# Shaping a minibinder for a Peromyscus fatty acid-binding protein

The binder covers a largely helical patch on the intestinal-like fatty acid-binding protein of Peromyscus, where greasy side chains lie among basic and polar ones. All structures and binding effects here are model predictions, not experimental findings.

Target sequence: MAFDGSWKVDRNENYDKIMEKMGINVLKRKVAAHDNLKLTIRQEGNKFTIKESCRIRTIDVVFELGVNFNYTLADGTELSGSVSLEGNKLTGKFKRVDNGKDLIVVREISGDELILTYIYEGVEAKRIFKKE

Starting binder, 94 residues: GDPRALRELIRLVYDVIREDPEFDERFVRIAERFLDRADDYGSFFAGLDDELAEFARELRTGSRRQRRAVADDFLMLARVAEDLDLADDPAFRQ

Backbone model:
Amino acid sequence: MAFDGSWKVDRNENYDKIMEKMGINVLKRKVAAHDNLKLTIRQEGNKFTIKESCRIRTIDVVFELGVNFNYTLADGTELSGSVSLEGNKLTGKFKRVDNGKDLIVVREISGDELILTYIYEGVEAKRIFKKE
Amino acid sequence: GDPRALRELIRLVYDVIREDPEFDERFVRIAERFLDRADDYGSFFAGLDDELAEFARELRTGSRRQRRAVADDFLMLARVAEDLDLADDPAFRQ
Repeated sequence: MAFDGSWKVDRNENYDKIMEKMGINVLKRKVAAHDNLKLTIRQEGNKFTIKESCRIRTIDVVFELGVNFNYTLADGTELSGSVSLEGNKLTGKFKRVDNGKDLIVVREISGDELILTYIYEGVEAKRIFKKE
Repeated sequence: GDPRALRELIRLVYDVIREDPEFDERFVRIAERFLDRADDYGSFFAGLDDELAEFARELRTGSRRQRRAVADDFLMLARVAEDLDLADDPAFRQ
């Protein structure tokens, strides 16, 4: 499937700014900026398994398209929402449990890159991954 | 950045770790190594002197919970800084 494989973060755009907008302190933002993030993605029908591996931890995320689920970000922010797939675009629409504000997370394949886009409170950020 | 500001922050973090039984000896050793090498990490914290000073104030005057939270965040960053050193050194790449 188009998203299947191992993807390693290559570069970030506006990542510090969106983390600051989300209220993440500078120590945590420095950790996240150098996390060496790897995503191992497998799709089986409507079920996605995403293994998020970084220097300090590994988290497994499992969801089915269109089914609401809970997810906790690295900084402890709890999210509730669902993910949809249209073409090569995997769109997650989440709300933060602590304040009810929207976080949109889009994964899209562009050539040999996976582009992860975050949208929060008027700020857009990207993490660009290359296939391993 | 000012290496004295970073050294003071690390020292305050070390004091928090030492007095809190929920931190194990591994974290004490991480803080000790980072303090010994504080001058080497000055550029990693460049431009953050105001933020470092604010964290130092919180460590001196904050509640136990607030001080622990800052110490946890700093220890995580210290671990990443050490991992970056090892990742960039061919002799130690694992």

Each candidate carries swaps in the binder and is compared with the parent sequence, the best design up to that point. Residues belong to the binder unless marked as the target's.

## 1. D73E/M76A/A87L

D73 hydrogen-bonds to target N25 and rests against target L27 and K28. M76 touches target V31 and I56, while A87 has no steady partner. Does D73E/M76A/A87L disrupt association?

Yes, predicted association is severely disrupted, and the parent stays. No reliable bound arrangement emerges. The longer glutamate may fit poorly beside target N25, but any of the swaps could be responsible.

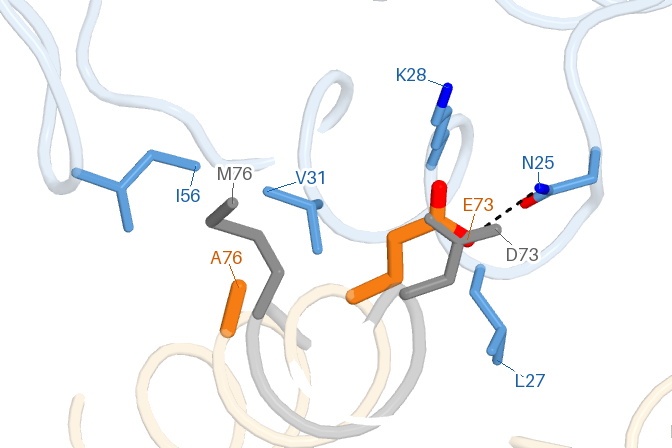
D73E and M76A near target N25, L27, K28, V31 and I56, with old side chains gray, new ones orange and target residues blue. Only one of the repeated predictions is pictured each time, with dashes for its possible hydrogen bonds; some don't hold up in repeat predictions, and the text doesn't count them.

## 2. D73Q/L77F

D73 supplies the bond to target N25, and L77 nestles among target L27, K30 and V31. How does D73Q/L77F change binding?

It sharply erodes predicted binding, so the parent stands. The model cannot place this binder with confidence. Both replacements are larger, which may crowd helix 4 against the target.

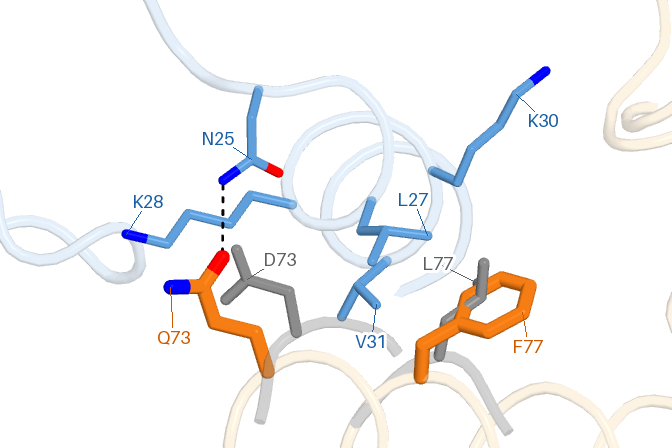
L77F and D73Q beside target N25, L27, K28, K30 and V31.

## 3. F44Y/D73E/D83N

F44 lies against target K30 and H34, with a backbone hydrogen bond to that lysine. D73 bonds to target N25, and D83 grazes target R55. Does F44Y/D73E/D83N increase binding, decrease it or leave it unchanged?

Predicted binding decreases greatly, and the swaps are dropped. The placement is again uncertain. Suspicion falls on D73E, shared with the first candidate, though it is never tested alone.

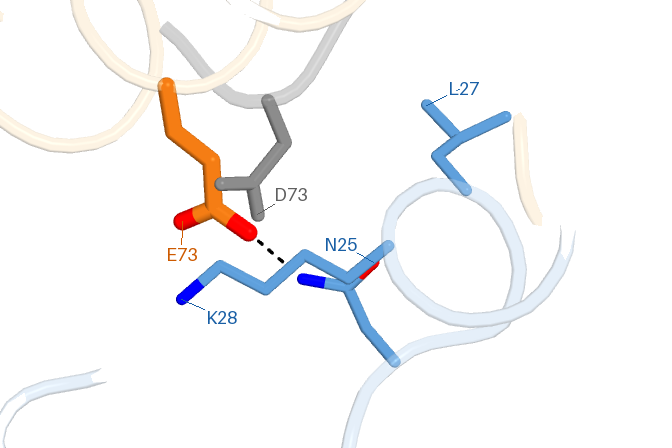
D73E beside target N25, L27 and K28.

## 4. D73Y/R79L

D73 bonds to target N25, while R79 only brushes target I56. How would the affinity of a D73Y/R79L version compare?

Its predicted affinity is far lower, and the parent remains. The binder shifts: Y73 meets target K28 and V31, L79 meets target R55 and I56, and D72 pairs with target R57. These gains apparently cannot replace the lost hydrogen bonds to target N25 and K30.

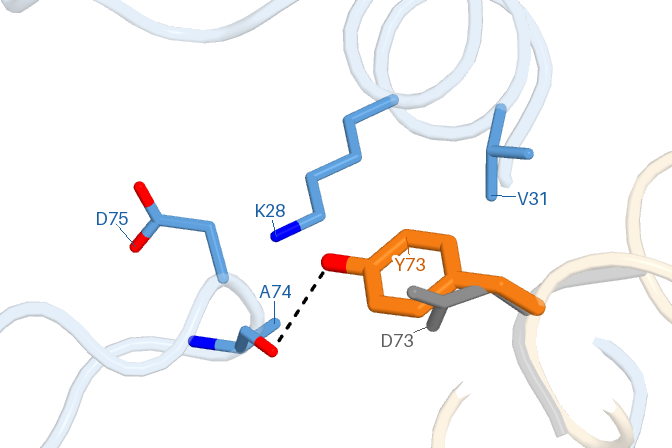
D73Y near target K28, V31, A74 and D75, with the old binder overlaid on the new pose.

## 5. E51K/L77M

E51, in helix 3, leans on target V26, and L77 contacts target L27, K30 and V31. Is the E51K/L77M variant a stronger binder?

No, it is predicted to be much weaker and is set aside. K51 hardly reaches target V26, and M77 keeps only target K30. Lost hydrophobic contact is a likely cause, and another lysine may be unwelcome on this basic surface.

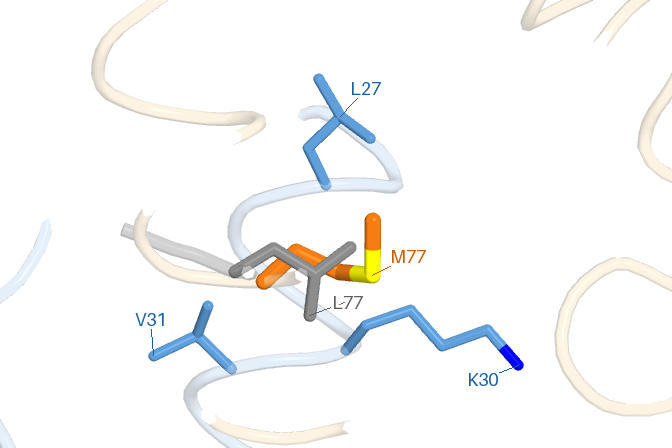
L77M beside target L27, K30 and V31.

## 6. E22A/M76A

E22 sits in a loop with no steady target contact, and M76 touches target V31 and I56. Does E22A/M76A disrupt association?

No, predicted association is promoted, and this becomes the parent sequence. A22 has no partner either, and A76 just skims target V31. V80 gains target H34 while L84 loses target R55. Alanine may let helix 4 settle differently, but the contacts neither explain the gain nor show which swap earns it.

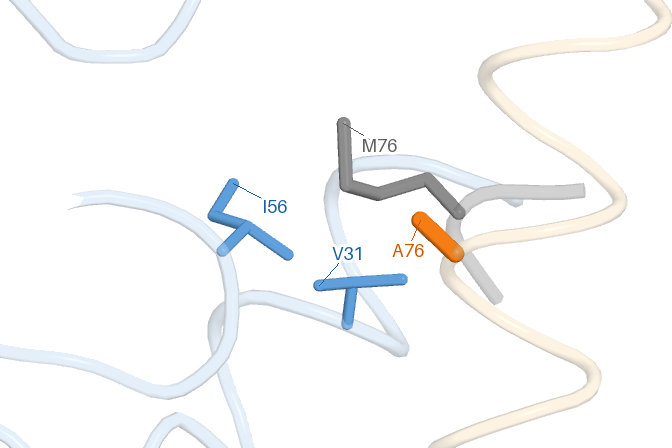
M76A beside target V31 and I56.

## 7. L48H/L77F/V80K

L48 touches target V26, L77 meets target L27, K30 and V31, and V80 covers target V31, H34 and R55. What does L48H/L77F/V80K do to binding?

It badly erodes predicted binding, so the parent is kept. H48 holds target V26, and F45 gains target V26 and L27. However, F77 loses target V31, and K80 bonds to the backbone of target H34 but leaves target R55. The ring may fit poorly, and the arginine may repel the lysine.

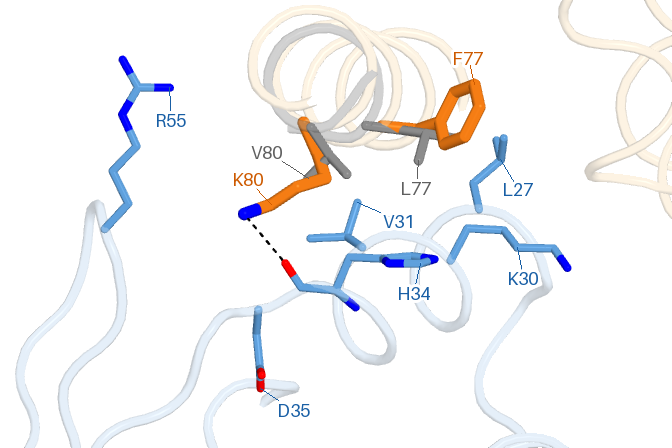
V80K and L77F near target L27, K30, V31, H34, D35 and R55.

## 8. L48H/F55L/F92Q

L48 rests on target V26, F55 spans target N25, V26 and L27, and F92 has no lasting contact. Is binding increased, decreased or unchanged by L48H/F55L/F92Q?

It is predicted to increase, and all three swaps enter the parent sequence. H48 keeps target V26, L55 keeps target N25 and L27, and Q92 brushes target H34. F45 again moves onto target V26 and L27, suggesting that L48H recruits it. That hydrophobic cover may help, although no single swap can claim the gain.

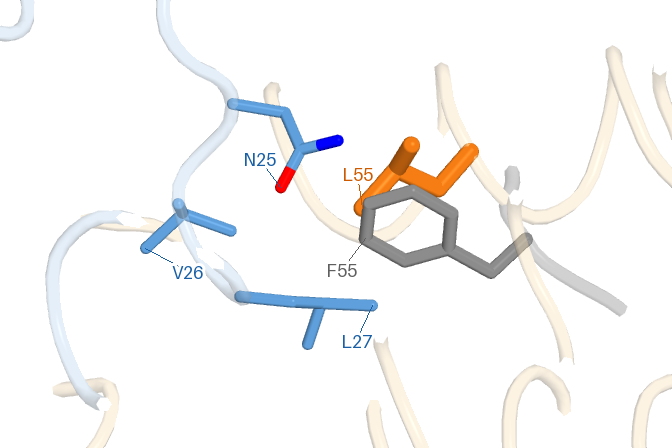
F55L beside target N25, V26 and L27.

## 9. D2R/F44V/L84I

D2 has no steady partner, F44 touches target K30 and H34, and L84 touches target H34 and R55. Where would the affinity of a D2R/F44V/L84I version fall?

Predicted affinity is roughly unchanged, so the parent stays. V44 retains its backbone bond and contact with target K30 but loses target H34, while I84 loses target R55. New hydrogen bonds, from D89 to target H34 and Q92 to target K30, may compensate.

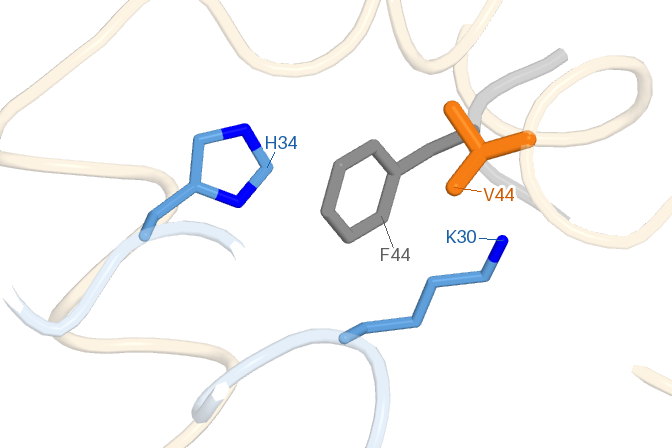
F44V beside target K30 and H34.

## 10. F44Y/L55P/F74Y

F44 sits against target K30 and H34, L55 meets target N25 and L27, and F74 grazes that leucine. Does F44Y/L55P/F74Y make a stronger binder?

No, the prediction is far weaker binding, and the parent stands. Y44 adds a hydrogen bond to target H34, but P55 and Y74 scarcely reach target L27. Proline lacks a backbone amide hydrogen and may distort helix 3.

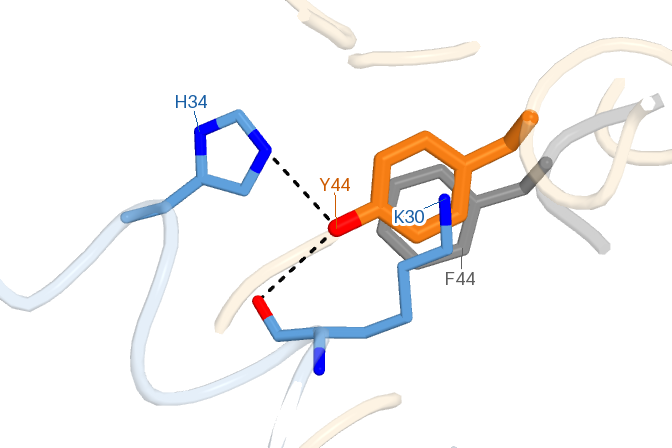
F44Y beside target K30 and H34.

## 11. G1P/F44V/D85G

G1 and D85 are loop residues without steady partners, whereas F44 contacts target K30 and H34. Does G1P/F44V/D85G disrupt association?

No, predicted association is essentially unaffected, and the parent remains. The loop positions stay unengaged, and V44 still holds target K30. Its lost contact with target H34 seems dispensable.

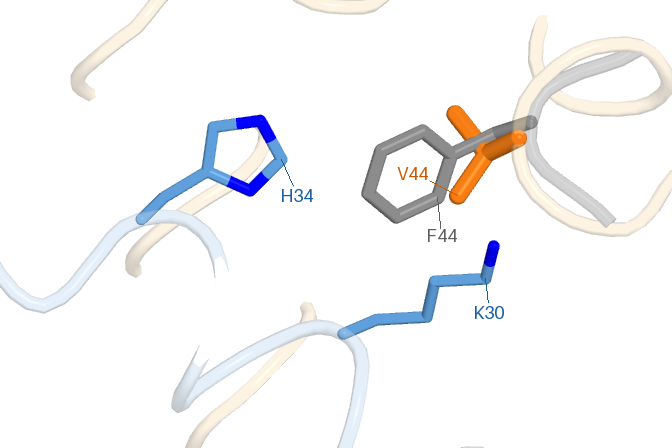
F44V near target K30 and H34.

## 12. F44Q/E51D/V70G

F44 touches target K30 and H34, and V70 skims target L27. E51 rests on target V26 and forms a salt bridge with target R29, close to the like-charged target E20. How does F44Q/E51D/V70G alter binding?

It erodes predicted binding heavily and is dropped. D51 keeps the same partners, but Q44 retains only the backbone bond to target K30. Losing nonpolar contact with that lysine's stem may matter, and glycine could loosen helix 4.

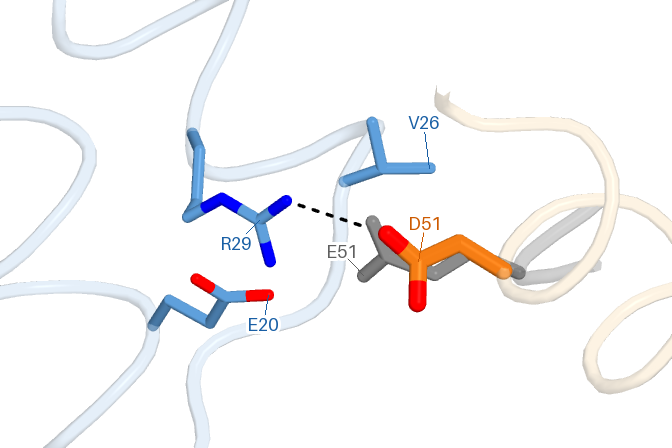
E51D beside target E20, V26 and R29.

## 13. H48W/E51S/Q92S

H48 and E51 both touch target V26, E51 pairs with target R29, and Q92 brushes target H34. Does binding rise, fall or hold with H48W/E51S/Q92S?

Predicted binding falls steeply, so the parent stays. W48 adds target K30, but S51 gives up the salt bridge and S92 loses touch. F45 also leaves target V26 and L27, perhaps displaced by the bulky tryptophan.

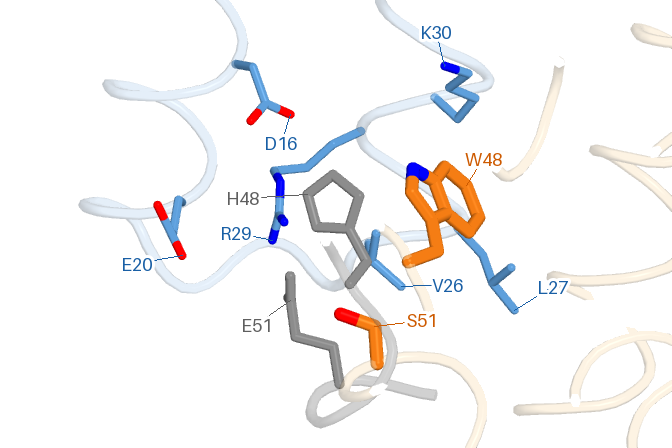
H48W and E51S near target D16, E20, V26, L27, R29 and K30.

## 14. D73W/F74M

D73 bonds to target N25, and F74 only grazes target L27. How would a version differing by just D73W/F74M compare in affinity?

Its modelled affinity is much lower, and the parent is retained. W73 spreads over target L27, K28, V31 and I56, and M74 settles against target L27. The bond to target N25 disappears, suggesting that extra bulk is a poor substitute for the aspartate's fit.

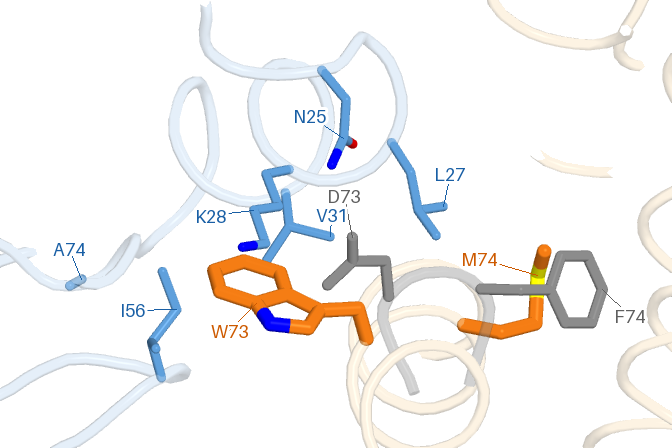
D73W and F74M near target N25, L27, K28, V31, I56 and A74.

## 15. L9M/V70A/Q92H

L9 and V70 lightly touch target L27, and Q92 does the same at target H34. Is the L9M/V70A/Q92H variant stronger?

No, it is predicted to bind far more weakly, and the parent stands. None of the new residues has a steady partner, and L55 loses target N25. Such modest losses hardly explain the drop; the binder's own helices may fit together less well.

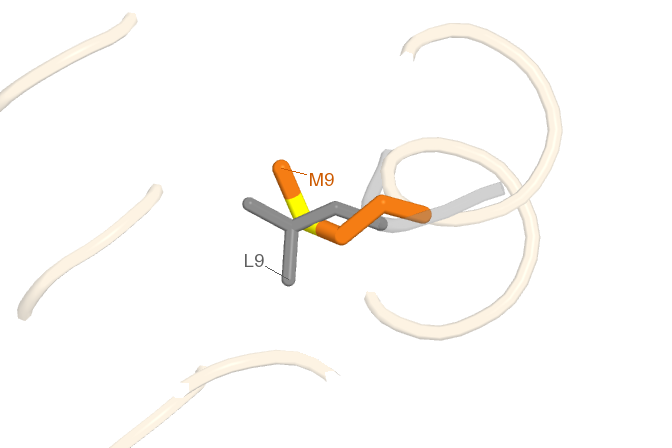
L9M, with the old binder overlaid on the new pose and no target residue near enough to draw.

## 16. D40H/F44V

D40 has no steady target contact, while F44, also in helix 2, meets target K30 and H34. Is association disrupted by D40H/F44V?

No, it is predicted to be about the same, so the parent stays. H40 remains unengaged. V44 keeps both the backbone bond and its contact with target K30, which probably suffice.

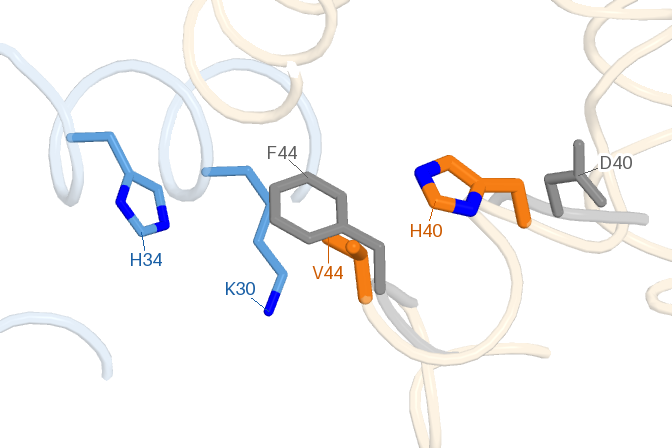
F44V and D40H, shown with target K30 and H34.

## 17. H48Y/D73Q/D83E

H48 touches target V26, D73 bonds to target N25, and D83 forms a salt bridge with target R55. How does H48Y/D73Q/D83E affect binding?

It erodes predicted binding and is not carried forward. Q73 and E83 preserve their polar links, and Y48 adds target K30 and a hydrogen bond to target D16. Yet F45 loses target V26 and L27, as it does with tryptophan at 48, which may outweigh those gains.

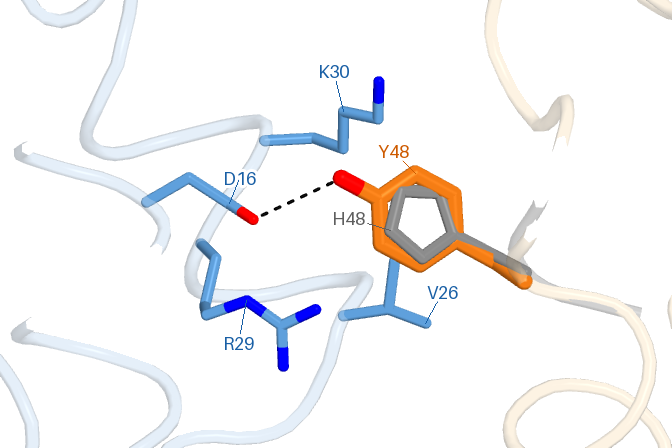
H48Y near target D16, V26, R29 and K30.

## 18. F44V/A46R

F44 lies against target K30 and H34, and the loop residue A46 has no steady partner. Does F44V/A46R raise binding, lower it or leave it unchanged?

Predicted binding is about unchanged, and the parent remains. V44 holds target K30, and V80 trades target R55 for target H34. R46 finds no partner, so its charge probably matters little.

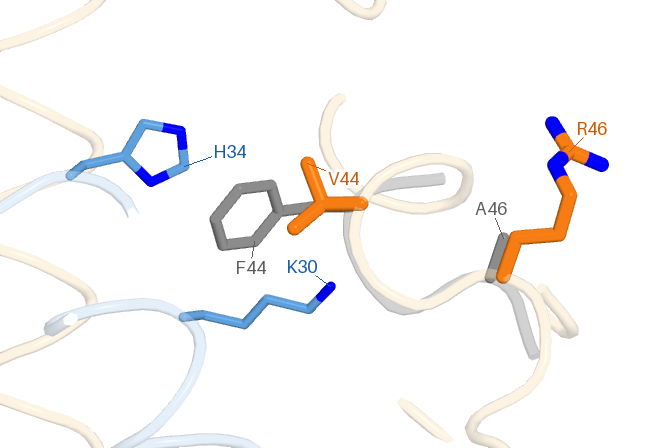
F44V and A46R, shown with target K30 and H34.

## 19. F44V/L84I

F44 contacts target K30 and H34, while L84 contacts target H34 and R55. How would the affinity of an F44V/L84I version compare?

Predicted affinity is comparable, so the parent is kept. V44 retains target K30, I84 retains target H34, and L77 loses target L27. V80 and D89 both gain target H34, possibly balancing the losses.

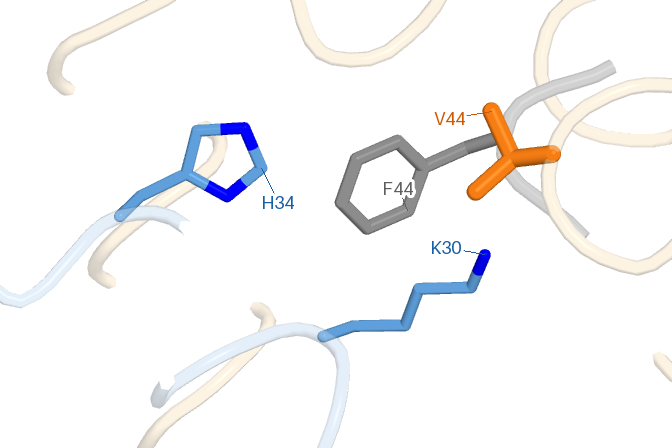
F44V next to target K30 and H34.

## What does this target want from a binder?

The best design is candidate 8, which carries E22A/L48H/F55L/M76A/F92Q relative to the start and has a confidently predicted interface.

Final sequence: GDPRALRELIRLVYDVIREDPAFDERFVRIAERFLDRADDYGSFFAGHDDELAELARELRTGSRRQRRAVADDFLALARVAEDLDLADDPAQRQ

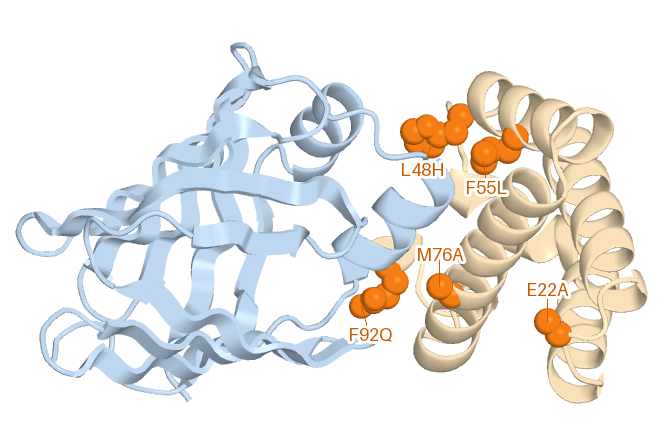
The final complex, with the target pale blue, the binder pale orange and side chains that differ from the start as orange spheres.

The predictions favor hydrophobic cover for target V26, L27 and V31, supplied by F45, L55, L77 and V80, with L84 against target H34 and R55. Histidine at 48 appears to leave room for F45, and alanine suffices at 76. Position 44 accepts phenylalanine or valine, both offering nonpolar contact and a backbone bond to target K30.

Around this core, the predictions favor acidic residues: D73 bonding to target N25, E51 pairing with target R29, and D83 with target R55. Every candidate replacing E51, D73 or L77 fares worse in the model, even when the swap looks conservative.

The results also argue against large aromatics at 48, lysine at 80, proline in helix 3 and shrinking V70. Since swaps always come in groups, these preferences are inferences. Across the candidates, added contacts repeatedly fail to improve predicted binding when established ones are lost.